Side-chain swaps in an antibody Fv against a DUF35 protein

The target is a DUF35 domain-containing protein from Alphaproteobacteria. Its site is mostly loops, with acidic residues beside a cluster of cysteines and histidines, and an arginine on a nearby strand.

Target sequence: MPVPDATGPDQIFQRALTNGEIMLPRCDDCGAYHFFPRVLCPHCHGTAISWHPASGKGRVHTTTVVRQKPERGGDYNVCVVELEEGVRMMSRVEGIAPGDIVIDMAVTAFVGEAEGQPAVLFKPVEV

Starting Fv: VH: QITLKESGPTLVKPTQTLTLTCTFSGFSASSSKFGVSWIRQPPGKALEWLALILARDKKYNNPSLKSRLTVTKDTSKNQVVLTMTNMDPVDTATYYCARRRKKNGFAYWGQGTLVTVSS VL: DIQMTQSPSSLSTSVGDRVTITCRASQGIHKHLAWYQQKPGKAPKLLIYEASNLRSGVASRFSGSGSGTDFTFTISSLQPEDVATYFCQQNARQSITFGQGTKLEIK

Numbering runs sequentially along each chain, not by an antibody scheme. The heavy chain covers target Asp28 to Cys30 and the loop around Cys44, while the light chain meets target Arg26, Tyr33, His52, Glu84 and Glu85. All structures and binding changes here are computed predictions, not observations. Each variant is made from the running best, initially the starting Fv.

The first variant is heavy-chain R100Y + light-chain R93N. Heavy-chain Arg100 sits near the like charge of target Arg26, while light-chain Arg93 hydrogen-bonds to the target's Glu84 backbone and rests against Glu85. This variant is likely to bind far less avidly than the running best. No reliable pose emerges. Losing Arg93 may outweigh any relief of repulsion, but the pair doesn't separate these effects.

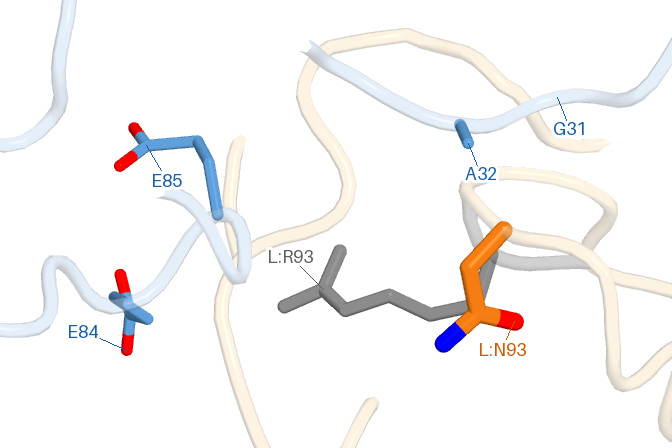
Light-chain R93N, overlaid on the earlier pose near target Glu84 and Glu85, with the old side chain gray, the new one orange and target residues blue. Throughout, dashed lines are the polar contacts of just the one model drawn; only those that persist from model to model count as bonds in the text.

Next is heavy-chain K58L + light-chain A92W. Lys58 lies against target Cys44 and His45, and Ala92 grazes target Arg26, Gly31 and Tyr33. Predicted affinity, set against the running best, comes out far behind. The Fv cannot be placed with confidence. Tryptophan may be too bulky for alanine's space, though either swap could be responsible.

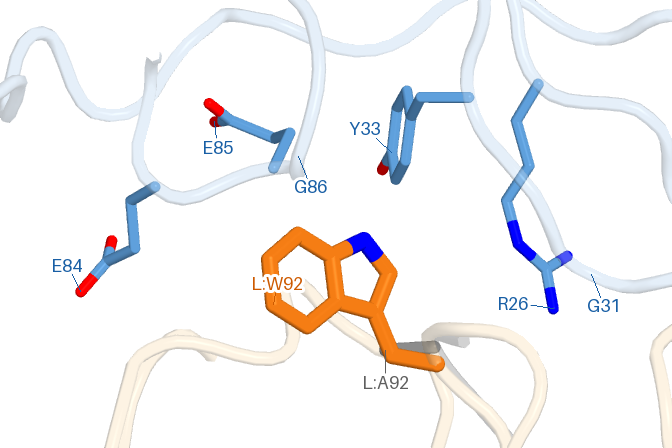
Light-chain A92W, overlaid on the earlier pose near target Arg26, Gly31 and Tyr33.

Light-chain R93E changes only the arginine that meets target Glu84 and Glu85. Judged against the running best, its modelled hold is much looser. There is no dependable pose to inspect, but a negative charge facing two glutamates plausibly turns attraction into repulsion.

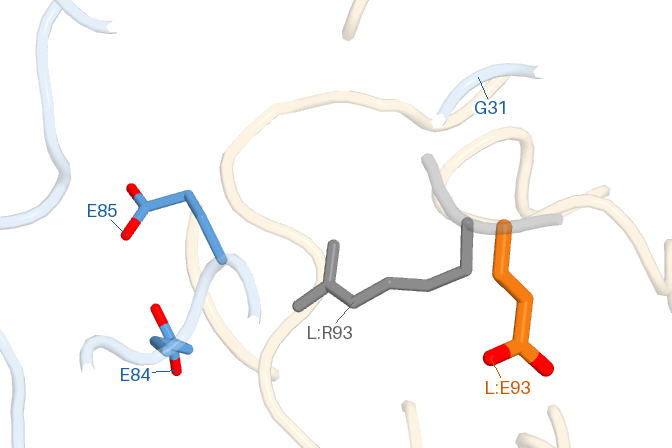
Light-chain R93E with target Gly31, Glu84 and Glu85.

Heavy-chain K102A shortens a CDR-H3 lysine that leans on target Asp28 and Ala48. In the prediction, this looks like a better binder than the running best. Ala102 makes backbone-to-backbone hydrogen bonds with target Asp28 and Asp29, and heavy-chain Arg101 gains a salt bridge to Asp29. Heavy-chain Arg100 leaves target Arg26 and bonds to the backbone of Asp29 and Cys30, although heavy-chain Tyr60 loses touch with Cys30. The smaller side chain probably lets the two loops settle together. K102A is carried forward.

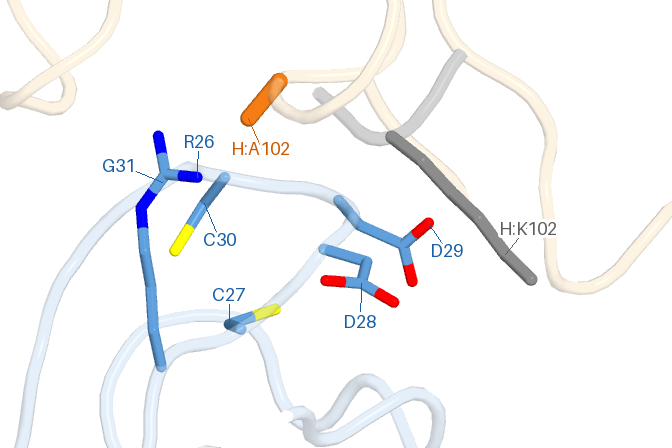
Heavy-chain K102A near target Asp28, Asp29 and Cys30, with the old binder overlaid on the new pose.

Light-chain H32G removes a CDR-L1 ring that both packs against and hydrogen-bonds to target Arg26 and Tyr33. Once it is introduced, the Fv is expected to become a weaker binder. Its placement is uncertain, but glycine has no side chain to replace either interaction and may also loosen the loop.

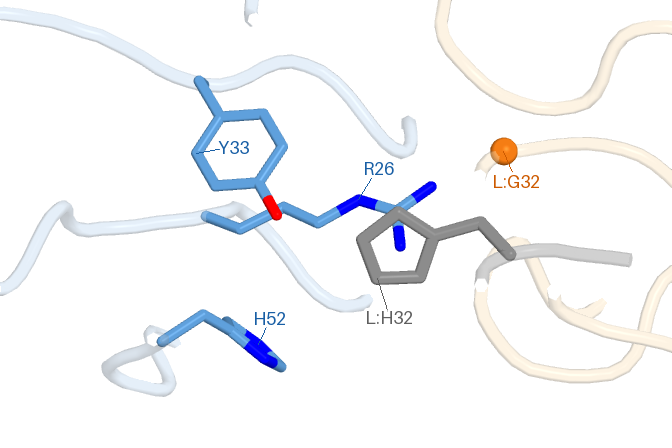
Light-chain H32G with target Arg26, Tyr33 and His52.

In light-chain G28Y + E50D, the old glycine bonds through its backbone to target Glu84, and the old glutamate only brushes target Arg26. The variant is likely to bind about as well as the running best. Tyr28 lies against target Ser55 and Glu84, Asp50 makes no consistent contact, and heavy-chain Arg100 loses its bond to target Asp29. Added packing may simply offset lost hydrogen bonds. Neither swap is kept.

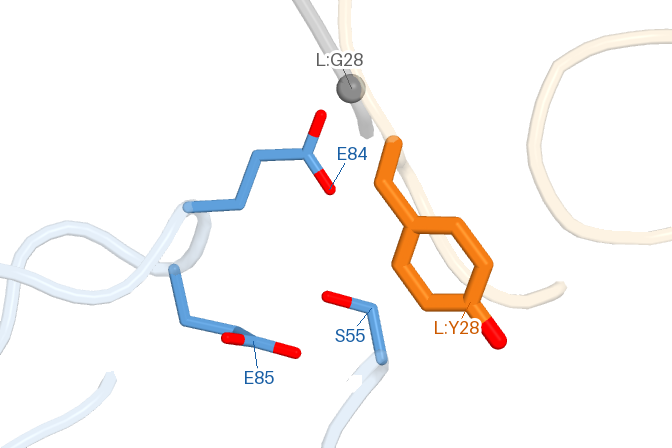
Light-chain G28Y with target Ser55, Glu84 and Glu85.

Heavy-chain L54F + K58Y puts aromatics in CDR-H2, where Leu54 touches target Cys30 and Cys44, and Lys58 touches Cys44 and His45. Computed affinity comes out ahead of the running best. Phe54 keeps the leucine's partners, while Tyr58 adds target His43 to the lysine's. Light-chain Gln94 also engages His43 and heavy-chain Ala102 reaches Cys30, though heavy-chain Arg100 gives up its Asp29 bond. Broad rings probably suit this surface of sulfurs and imidazoles. The swaps share the credit, and both stay.

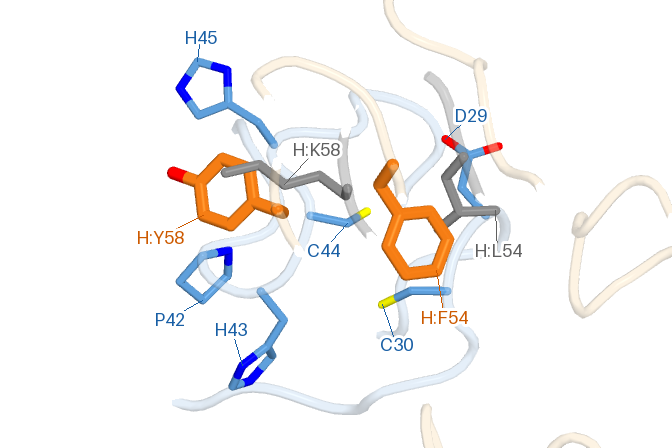
Heavy-chain L54F + K58Y with target Cys30, His43, Cys44 and His45.

Light-chain E50I + R93Q removes two charges. In the current running best, Glu50 forms a salt bridge with target Arg26, and Arg93 still meets target Glu84 and Glu85. The variant's predicted hold is looser. The Fv sits differently, with Gln93 bonding to the target's Ala54 backbone and touching Ser55, and Ile50 finding no lasting partner. Those contacts apparently don't repay the lost charge complementarity.

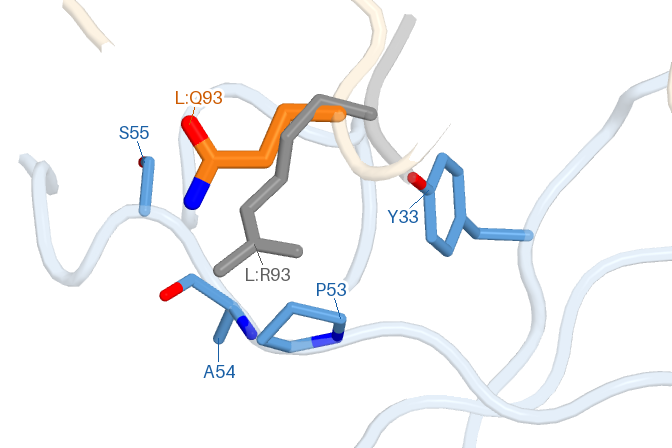
Light-chain R93Q near target Ala54 and Ser55, with the old binder overlaid on the new pose.

Heavy-chain F54T + R101L replaces the ring on target Cys30 and Cys44 and the arginine paired with target Asp29. As modelled, it looks like a far worse binder than the running best. No trustworthy pose results. Threonine offers less packing surface and leucine cannot form a salt bridge, so both may contribute.

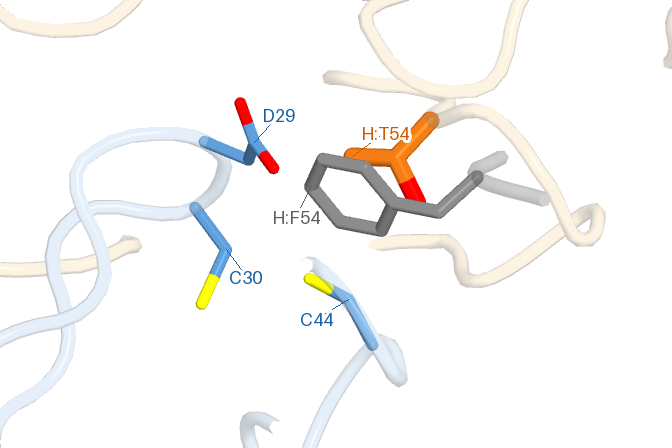
Heavy-chain F54T with target Asp29, Cys30 and Cys44.

Light-chain G28R + H32L changes the glycine bonded to target Glu84 and the histidine nestled among target Arg26, Tyr33 and His52. With these swaps, the Fv is predicted to become a weaker binder. Arg28 only skims target Ser55. Leu32 still touches Arg26 and His52 but loses Tyr33 and the hydrogen bonds, and several heavy-chain contacts with target His43 to His45 disappear. Taken with H32G, this suggests position 32 needs polar groups as well as bulk.

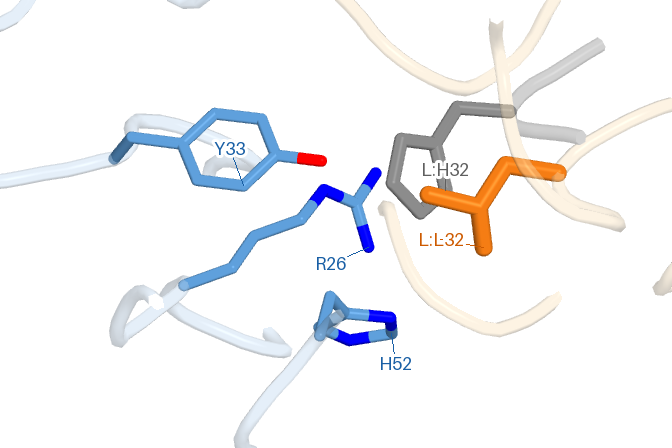
Light-chain H32L with target Arg26, Tyr33 and His52.

In heavy-chain K33E + Y58W, the old lysine lightly touches target Asp29 and the old tyrosine spans target His43, Cys44 and His45. The variant is likely to bind much less avidly than the running best. Glu33 stays near Asp29, Trp58 keeps His43 and Cys44, and both Trp58 and heavy-chain Arg56 are off His45. Repulsion from Asp29 may matter, but these modest contact changes don't explain so large a drop.

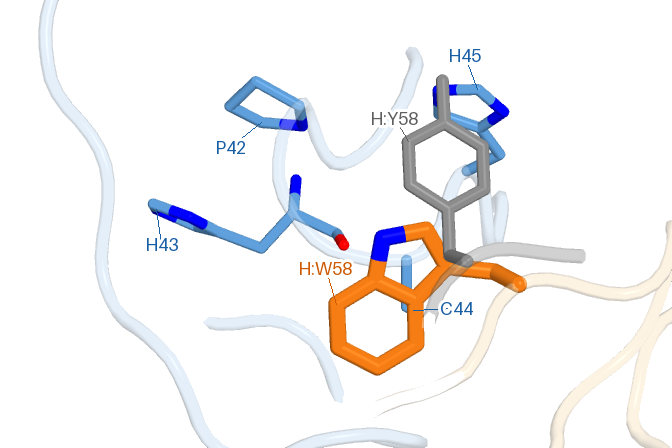
Heavy-chain Y58W with target His43, Cys44 and His45.

Heavy-chain Y60R + R100Y changes two residues that hydrogen-bond to the target backbone, Tyr60 at His43, which it also rests on, and Arg100 at Cys30. Set against the running best, predicted affinity comes out ahead. Arg60 now supplies the Cys30 bond, while Tyr100 just grazes target Asp29. Heavy-chain Lys33 and Tyr58 gain packing on target Asp29 and Cys30 respectively, as some packing on Cys44, His45 and Glu85 is lost. Position 60 may be a better place from which to reach Cys30, though neither swap is tested alone. Both are kept. Since R100Y is tolerated here, R93N is the likelier culprit in the first variant, although the backgrounds differ.

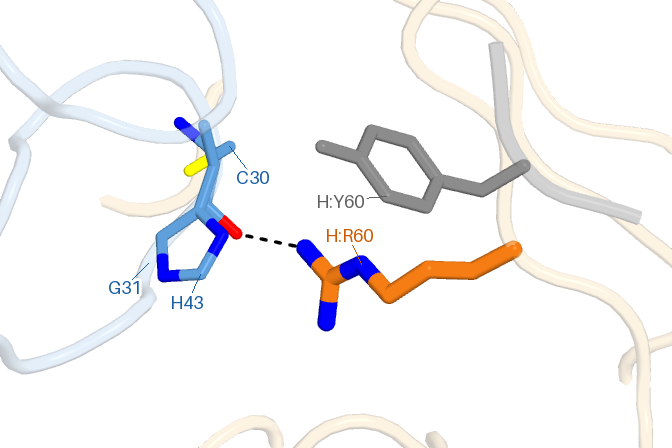
Heavy-chain Y60R with target Cys30, Gly31 and His43.

Light-chain A92P alters a CDR-L3 alanine in glancing contact with target Arg26 and Tyr33. Judged against the running best, its computed hold is neither firmer nor looser. Pro92 remains at the margin, and light-chain Gln94 picks up target Ala32. A compact residue seems to fit without adding much, and the alanine stays.

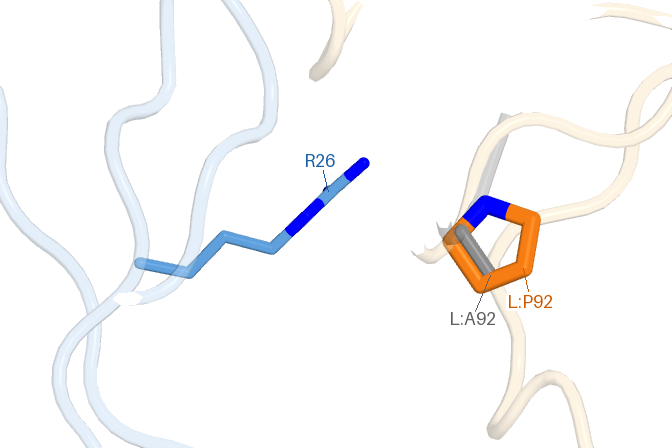
Light-chain A92P with target Arg26.

In light-chain H30R + N91D, the old histidine rests on target His52 and Pro53, and the old asparagine bonds through its backbone to target Arg26. In the model, this looks like a worse binder than the running best. Yet Arg30 forms salt bridges with target Glu84 and Glu85, and Asp91 adds one to Arg26 while keeping the backbone bond. The contacts alone don't explain the result. Perhaps leaving His52 and Pro53, and stripping water from the new charges, costs more than the bridges return.

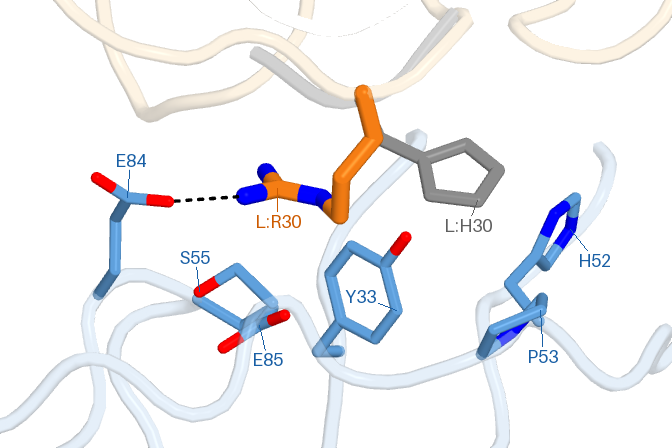
Light-chain H30R with target His52, Pro53, Glu84 and Glu85.

The overall best is heavy-chain L54F + K58Y + Y60R + R100Y + K102A, with the light chain unchanged. It is predicted to bind far better than the start, with moderate confidence in the modelled interface.

Its sequence: VH: QITLKESGPTLVKPTQTLTLTCTFSGFSASSSKFGVSWIRQPPGKALEWLALIFARDYKRNNPSLKSRLTVTKDTSKNQVVLTMTNMDPVDTATYYCARYRAKNGFAYWGQGTLVTVSS VL: DIQMTQSPSSLSTSVGDRVTITCRASQGIHKHLAWYQQKPGKAPKLLIYEASNLRSGVASRFSGSGSGTDFTFTISSLQPEDVATYFCQQNARQSITFGQGTKLEIK

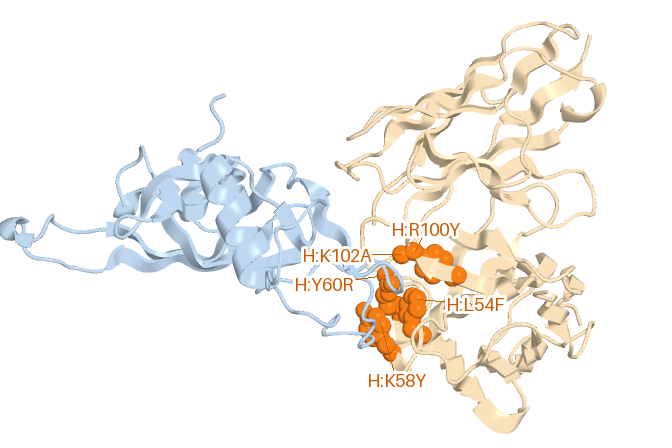
The final complex, with the target pale blue, the Fv pale orange and side chains that differ from the start as orange spheres.

On the heavy chain, the predictions favor a CDR-H3 that lies close along target Asp28 and Asp29. That means a small residue at 102 for backbone pairing, flanked by Arg101 and Lys103 for salt bridges. In CDR-H2, they favor Phe54 with Tyr58 over the target's cysteine and histidine patch, and Arg60 bonding to the Cys30 backbone, tested together with Tyr100 in CDR-H3.

On the light chain, they favor keeping His30 against target His52 and Pro53, a hydrogen-bonding ring at 32 for target Arg26 and Tyr33, Glu50 opposite Arg26, and Arg93 beside target Glu84. The clearest things to avoid are an acid at light-chain 93 and glycine at light-chain 32. Paired swaps also cast doubt on tryptophan at light-chain 92 or heavy-chain 58, an acid at heavy-chain 33, and trading established packing for extra salt bridges.